Fitting an antibody to a DUF721 domain

A lone tryptophan stands out at this site, on a helical face it shares with two tyrosines and several charged residues. The target is a DUF721 domain-containing protein from a Deltaproteobacteria bacterium, and the binder is an antibody Fv. All structures and outcomes here are computed, not measured, and may be mistaken.

Target: MTKKRYNISSVKPAYSIISEVMGSSPWIKDGMTLGAILNNWELIAGDNHKSLKPVELKNGKLLIQVPDSVWLNDVQYYKEDLRTKINQFLGSEIVKELKFYIK

Starting binder: VH: QVQLQQSGAELVKPGASVKLSCKASGYTSSFHFMQWVKQRPGQGLEWIGEIDLSTGFTNYNQKFKGKATLTVDTSSSTAYMQLSSLTSEDSAVYYCANHSRGSFYWGQGTTLTVSS VL: DVVMTQTPLSLPVSLGDQASISCRSSQSVVDSDGNTFVHWYLQKPGQSPKLLIYKVSNRASGVPDRFSGSGSGTDFTLKISRVEAEDLGVYFCSQKYNGTDTFGGGTKLEIK

In silico complex, binder last:
């Protein structure tokens, strides 16, 4: 399988465009932000994009599905790195917290 | 078991640059961050930064910005660290390390000697 | 940045003694989910560090039960109940908080 590799720092933040167009409604902004994350999830999550599934963003809390308890334990070591990558893509500190649960 | 094989010892002159490598093998982890750590003789460990082996995302210790540049060749699972404008303060053993499934794996270290 | 202050710098012991090594962080390193990523390593001369204890108190695979870790917040301790010759070397604590790693200065465990 051939994968395109992108330097995430070179990608223009899609969220800055969304924020400019959208009003101040919290749930519309959360929905658009989740959409931006999902549309770019392979770039953000790399090799893990099929196993980690963002499902909800609400009040800065991003809920992510994982396949099993091995994944749940392992991801705790990387969750701050993952949060940093997501917020770098978004262009600001939008995601305050990641929460993981098993499918 | 993950094994990390680092490039051999380097003897370089002040002002030069050097590129150190760390090849991962036996890799089964879901998360692919490679850490780089400096250890000067008789001293403790300093974290330099990390690189995501699948995306190339980097996160640096502020102290090492401008000194260290991390890159990756994803096809060979090889991480690289370039150290620039070398001085005697850069003489150290440099380790790569990887966290996989609750375990930490360390390379054997690469000794860099900066001498006129 | 979080500073990890490790004491003592040198710990002379006789074989069979109990040993205790301390690390103190400059601020709390507990994340919003209650995780504390404080780890302990042993480095023998000419070798790379090897993991002993992860997340404060969990022994890594193959580490004897004479090693134990404890602590919370800012104060962390590694204990060796009965020092054996293979335990000699330099011990380091580490932490990861807000995406950055720092290490303690090391403790040399050596024979009196």

Numbering is sequential along each chain. Each mutant is made from and compared with the best design so far, the incumbent.

The first swap is S to R at heavy position 54, where serine rests against target D47. For the complex, this is predicted to be an affinity-reducing change. No reliable pose emerges; arginine may be too bulky beside this target loop.

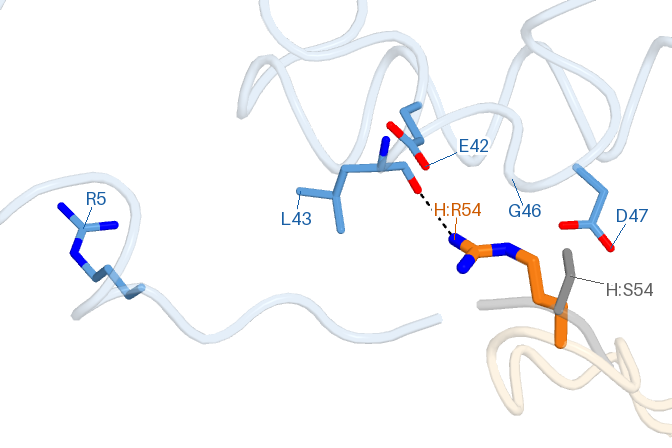
Heavy S to R at position 54 near target G46 and D47, with the old side chain gray, the new orange and target residues blue. In every panel, a dashed line is a polar contact in that particular model; the description keeps to bonds found in a majority of the models.

Next come F to P at heavy position 31 and N to L at heavy 59. The phenylalanine contacts target N48, L52, W71, D74, V75 and Y78; the asparagine grazes D81. This mutant models as a comparable hit, so the incumbent stays. Proline keeps target N48, W71 and Y78, while leucine makes only glancing contact. Perhaps that reduced packing suffices.

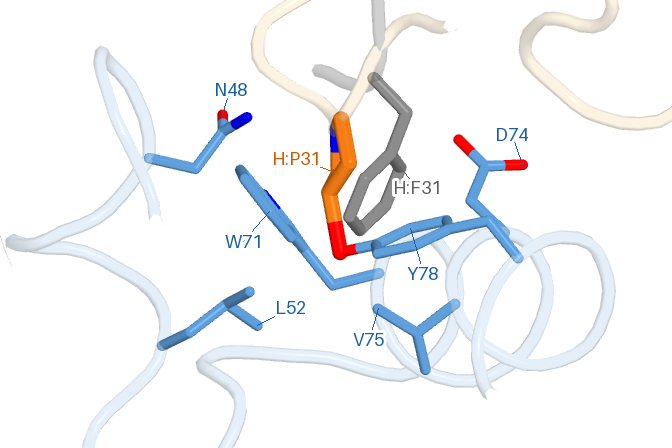
Heavy F to P at position 31, with target N48, W71 and Y78.

F to D at heavy position 57 replaces a ring lying against target I8, T84, K85 and Q88, while G to S at heavy 102 alters a glycine skimming D74 and Y77. These swaps are predicted to undermine the interaction. The pose is uncertain, but lost ring packing is a plausible cause.

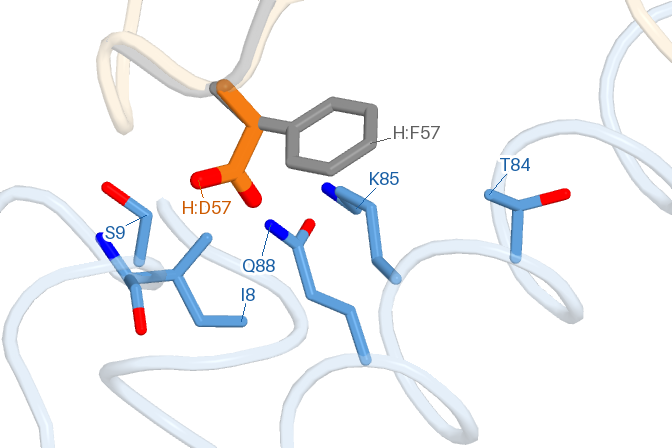
Heavy F to D at position 57, overlaid on the earlier pose near target T84, K85 and Q88.

F to E at heavy position 31, in the patch around target W71, accompanies D to Y at heavy 52, which salt-bridges target K85. Against the incumbent, predicted affinity falls sharply. No dependable pose results; burying a charge and removing a salt bridge could both hurt.

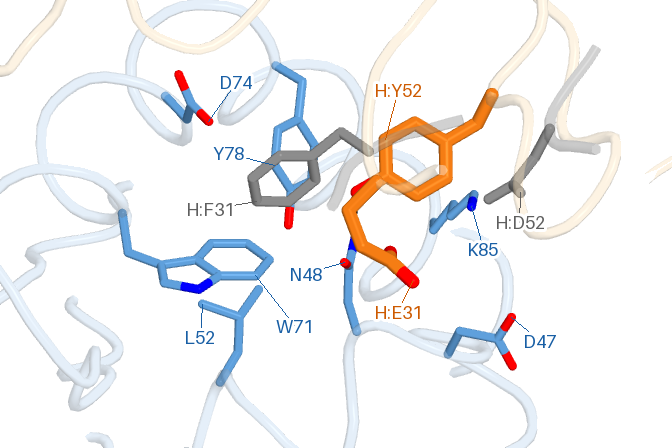
Heavy F to E at 31 and D to Y at 52, with target W71 and K85.

K to R at light position 96 changes a salt-bridge partner of target D81. This is a strongly affinity-enhancing change in the model, and the mutant becomes the incumbent. Arginine keeps the bridge, lies against target Y77 and hydrogen-bonds to its backbone, probably because its flat guanidinium can serve several partners at once. Elsewhere, heavy S54 gains a hydrogen bond to the target D47 backbone.

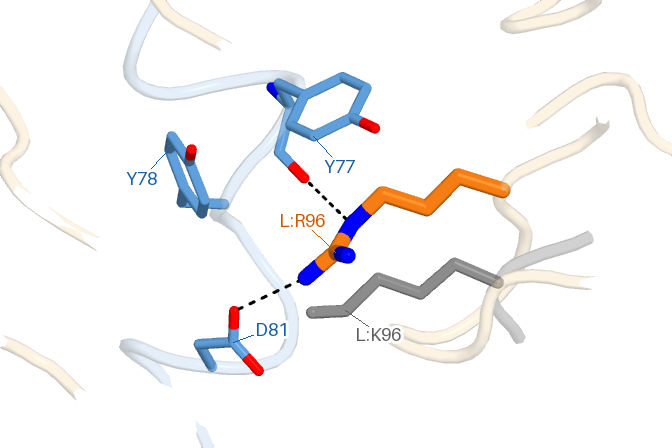
Light K to R at position 96, with target Y77 and D81.

Now take F to W at heavy position 33, which touches target Y78 and D81, with F to K at heavy 57, now against D81, T84 and K85. The prediction is a far weaker hit. Without a trustworthy pose, crowding at 33 and repulsion from target K85 remain guesses.

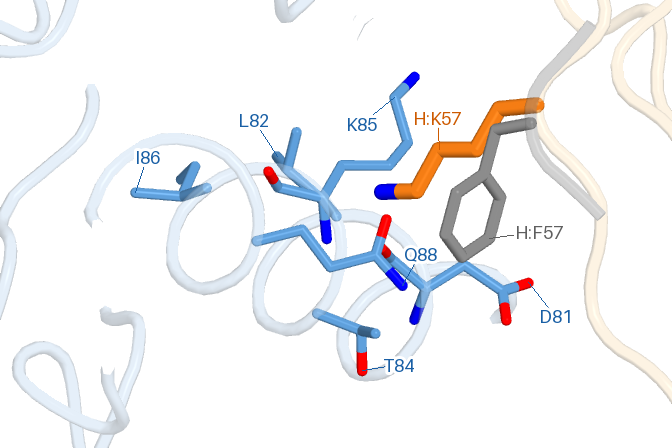
Heavy F to K at position 57, overlaid on the earlier pose near target T84 and K85.

S to G at heavy position 54, the partner of target D47, comes with D to F at light 33, which bridges target K79 and K99. The modelled interaction is badly undermined. Glycine holds no lasting contact, and phenylalanine leans on target L98 and K99, apparently poor compensation for the lost polar bonds.

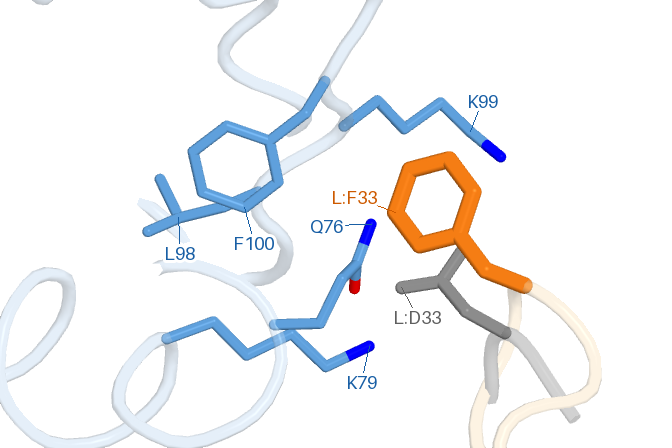
Light D to F at position 33, with target K79, L98 and K99.

Another mutant combines Q to R at heavy position 35, which brushes target Y78, with S to Y at heavy 54, beside target D47. Compared with the incumbent, it shows a large loss of predicted affinity. It finds no convincing pose; either larger side chain might crowd the interface.

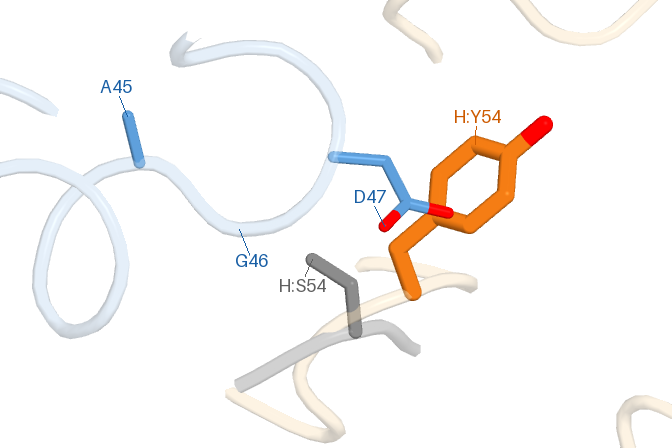
Heavy S to Y at position 54, with target G46 and D47.

F to Y at heavy position 57, over target D81, T84 and K85, is paired with N to E at light 58, which lacks a stable contact. The pair is computed to enhance affinity and is carried forward. Tyrosine keeps the packing, glutamate stays unengaged, and heavy H32 regains a hydrogen bond to target D47. The contacts do not reveal which swap helps.

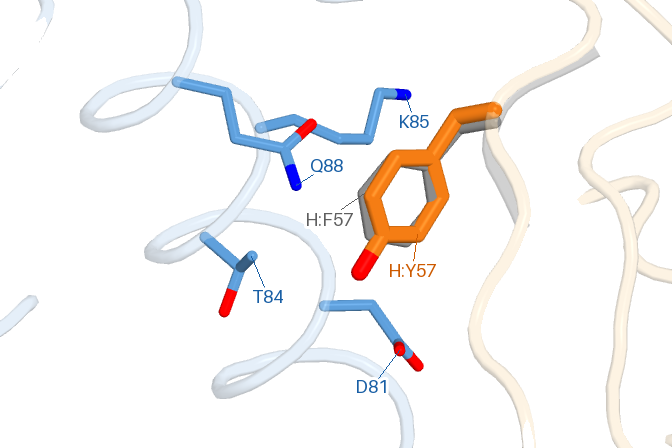
Heavy F to Y at position 57, with target D81, T84 and K85.

E to I at heavy position 50 removes an acid near target D81, and D to E at light 31 lengthens one bridging target K79. This models as a much weaker hit, with no settled pose. Relieving like-charge repulsion sounds helpful, so the contacts offer little explanation.

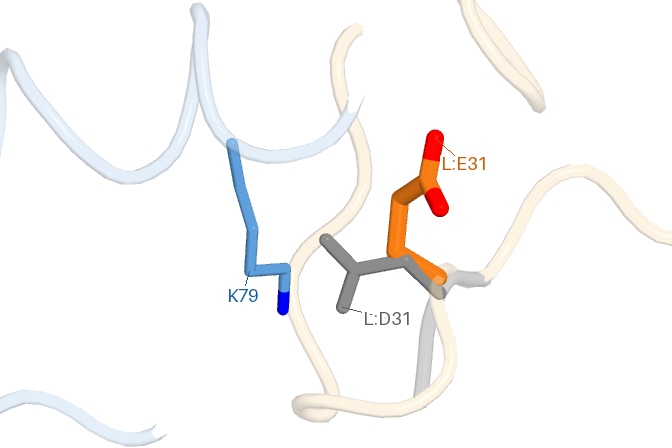
Light D to E at position 31, overlaid on the earlier pose near target K79.

S to G at heavy position 30, which hydrogen-bonds to target D74, joins Y to W at heavy 57, over D81, T84 and K85. Together they reinforce the predicted interaction, giving a new incumbent. Glycine only skims the target, while tryptophan keeps the packing and adds a hydrogen bond to target Q88, which may outweigh the serine's lost bond.

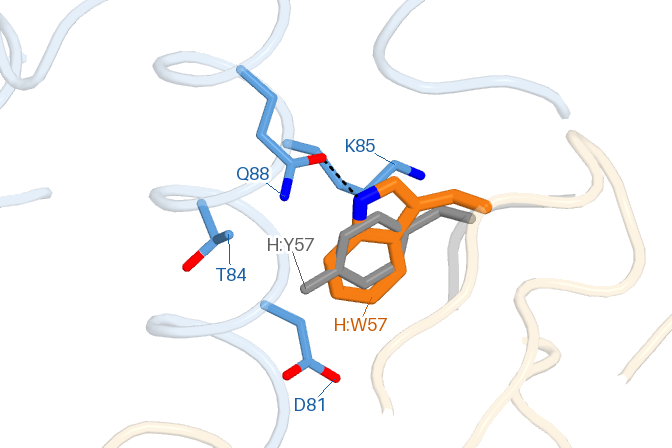
Heavy Y to W at position 57, with target K85 and Q88.

F to Y at heavy position 31, in the target W71 patch, comes with W to D at heavy 57, the partner of target Q88. Relative to the incumbent, computed affinity drops steeply. The pose is unresolved. Aspartate at 57 is again a suspect, though the added hydroxyl at 31 could also fit poorly.

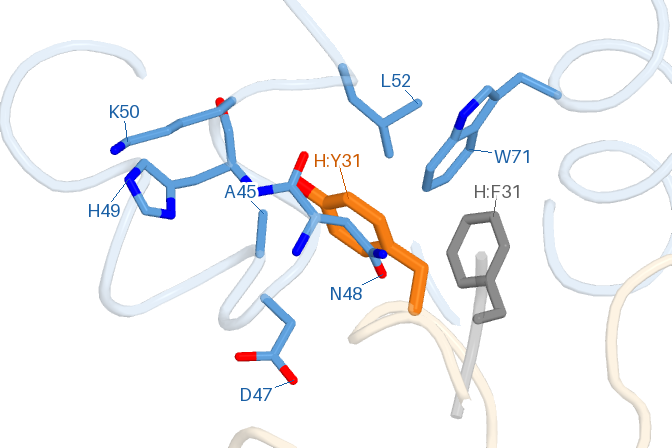
Heavy F to Y at position 31, overlaid on the earlier pose near target N48, L52 and W71.

On the light chain, D to E at position 31 and S to Q at 32 alter residues that respectively bridge and graze target K79. The change is predicted to be affinity-neutral and is not kept. Glutamate loses the bridge and sits near target E80; glutamine brushes target K96 and E97. This tolerance hints that the earlier loss with light E31 owed more to replacing heavy E50.

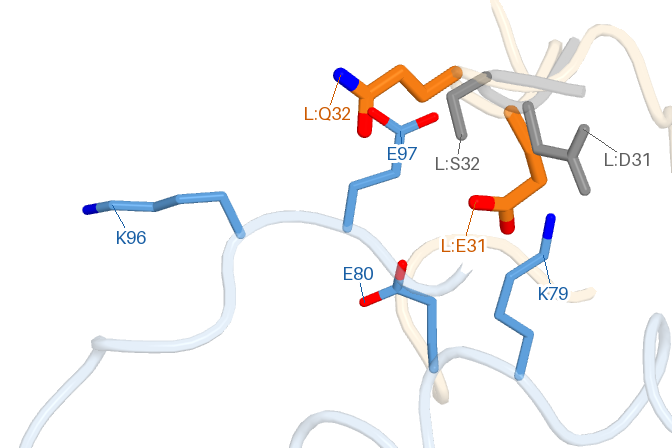
Light D to E at 31 and S to Q at 32, with target K79, E80 and E97.

S to G at heavy position 29 and D to A at light 101 trim residues that just reach target W71 and Y77, respectively. The result is a comparable predicted hit, and the incumbent stays. Neither replacement holds a contact, suggesting both positions are peripheral.

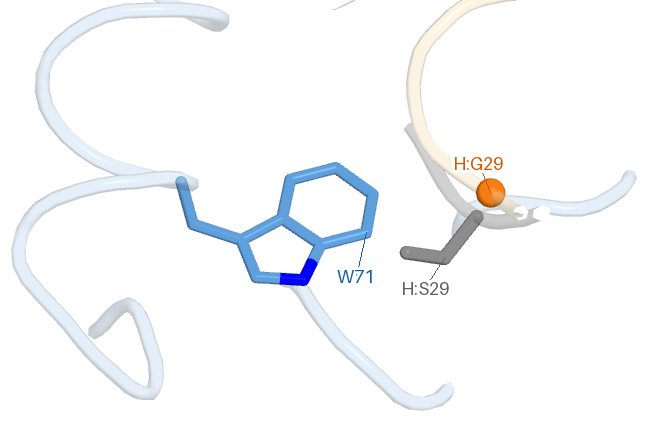
Heavy S to G at position 29, with target W71.

F to Y at heavy position 33, against target Y78 and D81, accompanies F to W at light 37, against target Q76 and Y77. The modelled interaction is reinforced, and this mutant takes over. Both rings keep their packing; tyrosine adds a hydrogen bond to target K85, and tryptophan reaches N73. Either gain may help offset the salt bridges lost from light D31 to target K79 and light D33 to target K99.

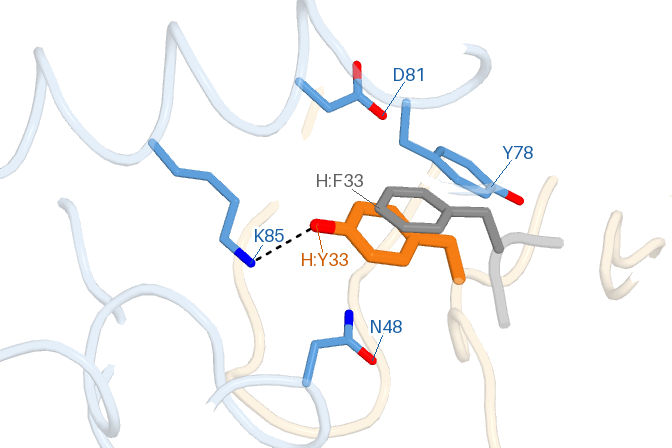
Heavy F to Y at position 33, with target Y78, D81 and K85.

F to H at heavy position 31 and S to P at heavy 54 revisit the partners of target W71 and D47. Against the incumbent, expected affinity is far lower, and no credible pose appears. Histidine may be too polar, and proline cannot donate a hydrogen bond.

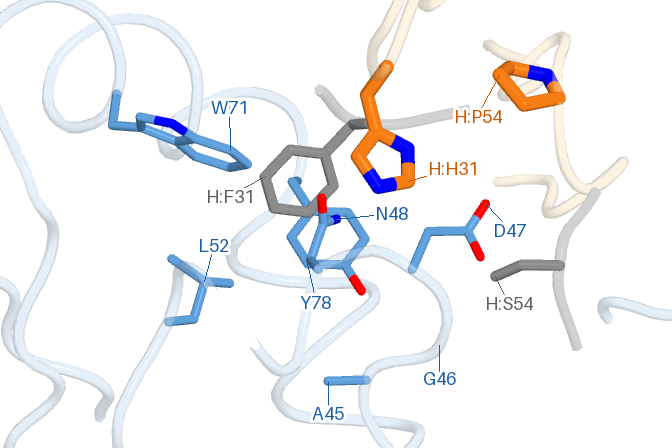
Heavy F to H at 31 and S to P at 54, with target D47 and W71.

G to K at heavy position 30, which skims target N48, W71 and D74, comes with Y to A at heavy 33, which engages Y78, D81 and K85. This is predicted to be a strongly affinity-reducing change. The placement is uncertain; alanine may leave a gap, and lysine may lack room.

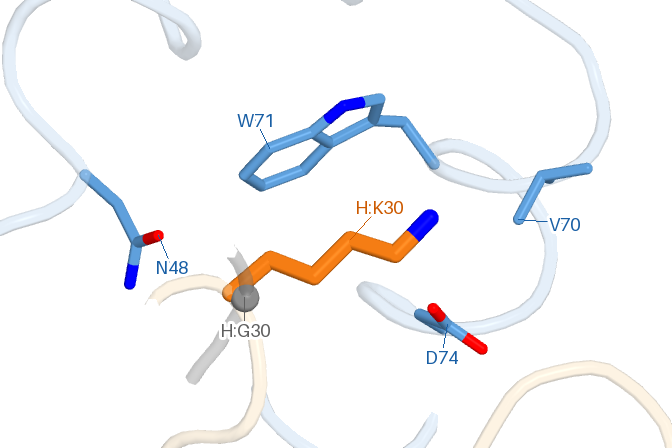
Heavy G to K at position 30, with target N48, W71 and D74.

S to D at heavy position 54, against target G46 and D47, is paired with W to Y at light 37, against target N73, Q76 and Y77. The mutant is a far weaker predicted hit. The pose shifts, aspartate holds no contact, and tyrosine trades target Y77 for L72 while hydrogen-bonding to Q76. Repulsion from target D47 could contribute.

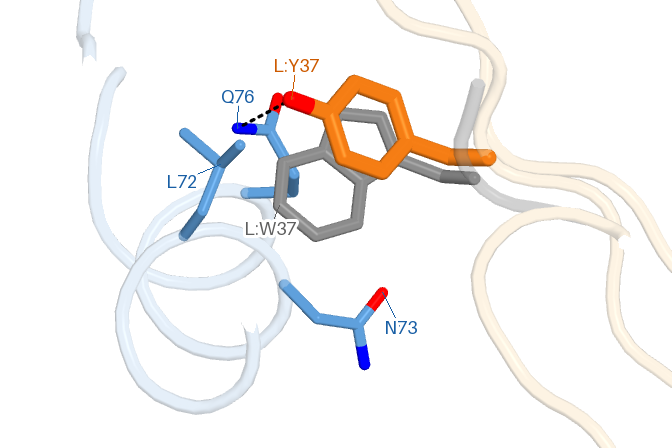
Light W to Y at position 37 near target L72, N73 and Q76, with the old binder overlaid on the new pose.

The best design overall carries heavy G30, Y33 and W57 with light W37, E58 and R96. It has a confidently modelled interface and is predicted to bind far better than the start.

Final binder: VH: QVQLQQSGAELVKPGASVKLSCKASGYTSGFHYMQWVKQRPGQGLEWIGEIDLSTGWTNYNQKFKGKATLTVDTSSSTAYMQLSSLTSEDSAVYYCANHSRGSFYWGQGTTLTVSS VL: DVVMTQTPLSLPVSLGDQASISCRSSQSVVDSDGNTWVHWYLQKPGQSPKLLIYKVSERASGVPDRFSGSGSGTDFTLKISRVEAEDLGVYFCSQRYNGTDTFGGGTKLEIK

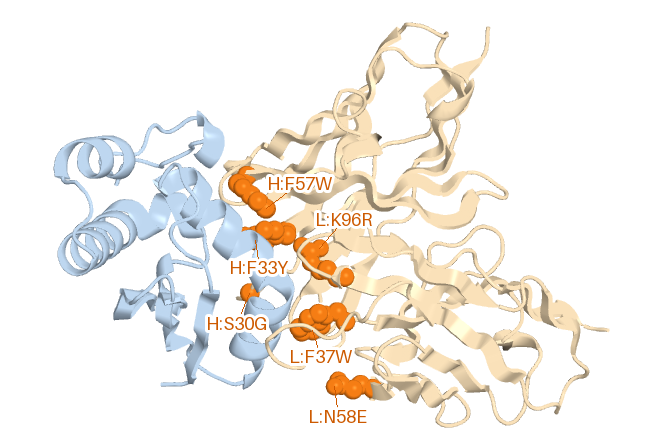
The final complex, with the target pale blue, the binder pale orange and changed side chains as orange spheres.

For this target, the predictions favor side chains that both pack and hydrogen-bond. Light R96, against target Y77 and D81, is the only gain isolated by a single swap. Paired swaps support tyrosine at heavy 33, tryptophan at heavy 57 and a broad ring at light 37 across target N73, Q76 and Y77.

They also favor keeping a nonpolar residue at heavy 31 against target W71, serine at heavy 54 beside target D47, and, less certainly, the acids at heavy 50, heavy 52 and light 33. They disfavor charge at heavy 57, polar side chains at heavy 31 and every replacement tried at heavy 54, though most of those warnings rest on paired swaps too.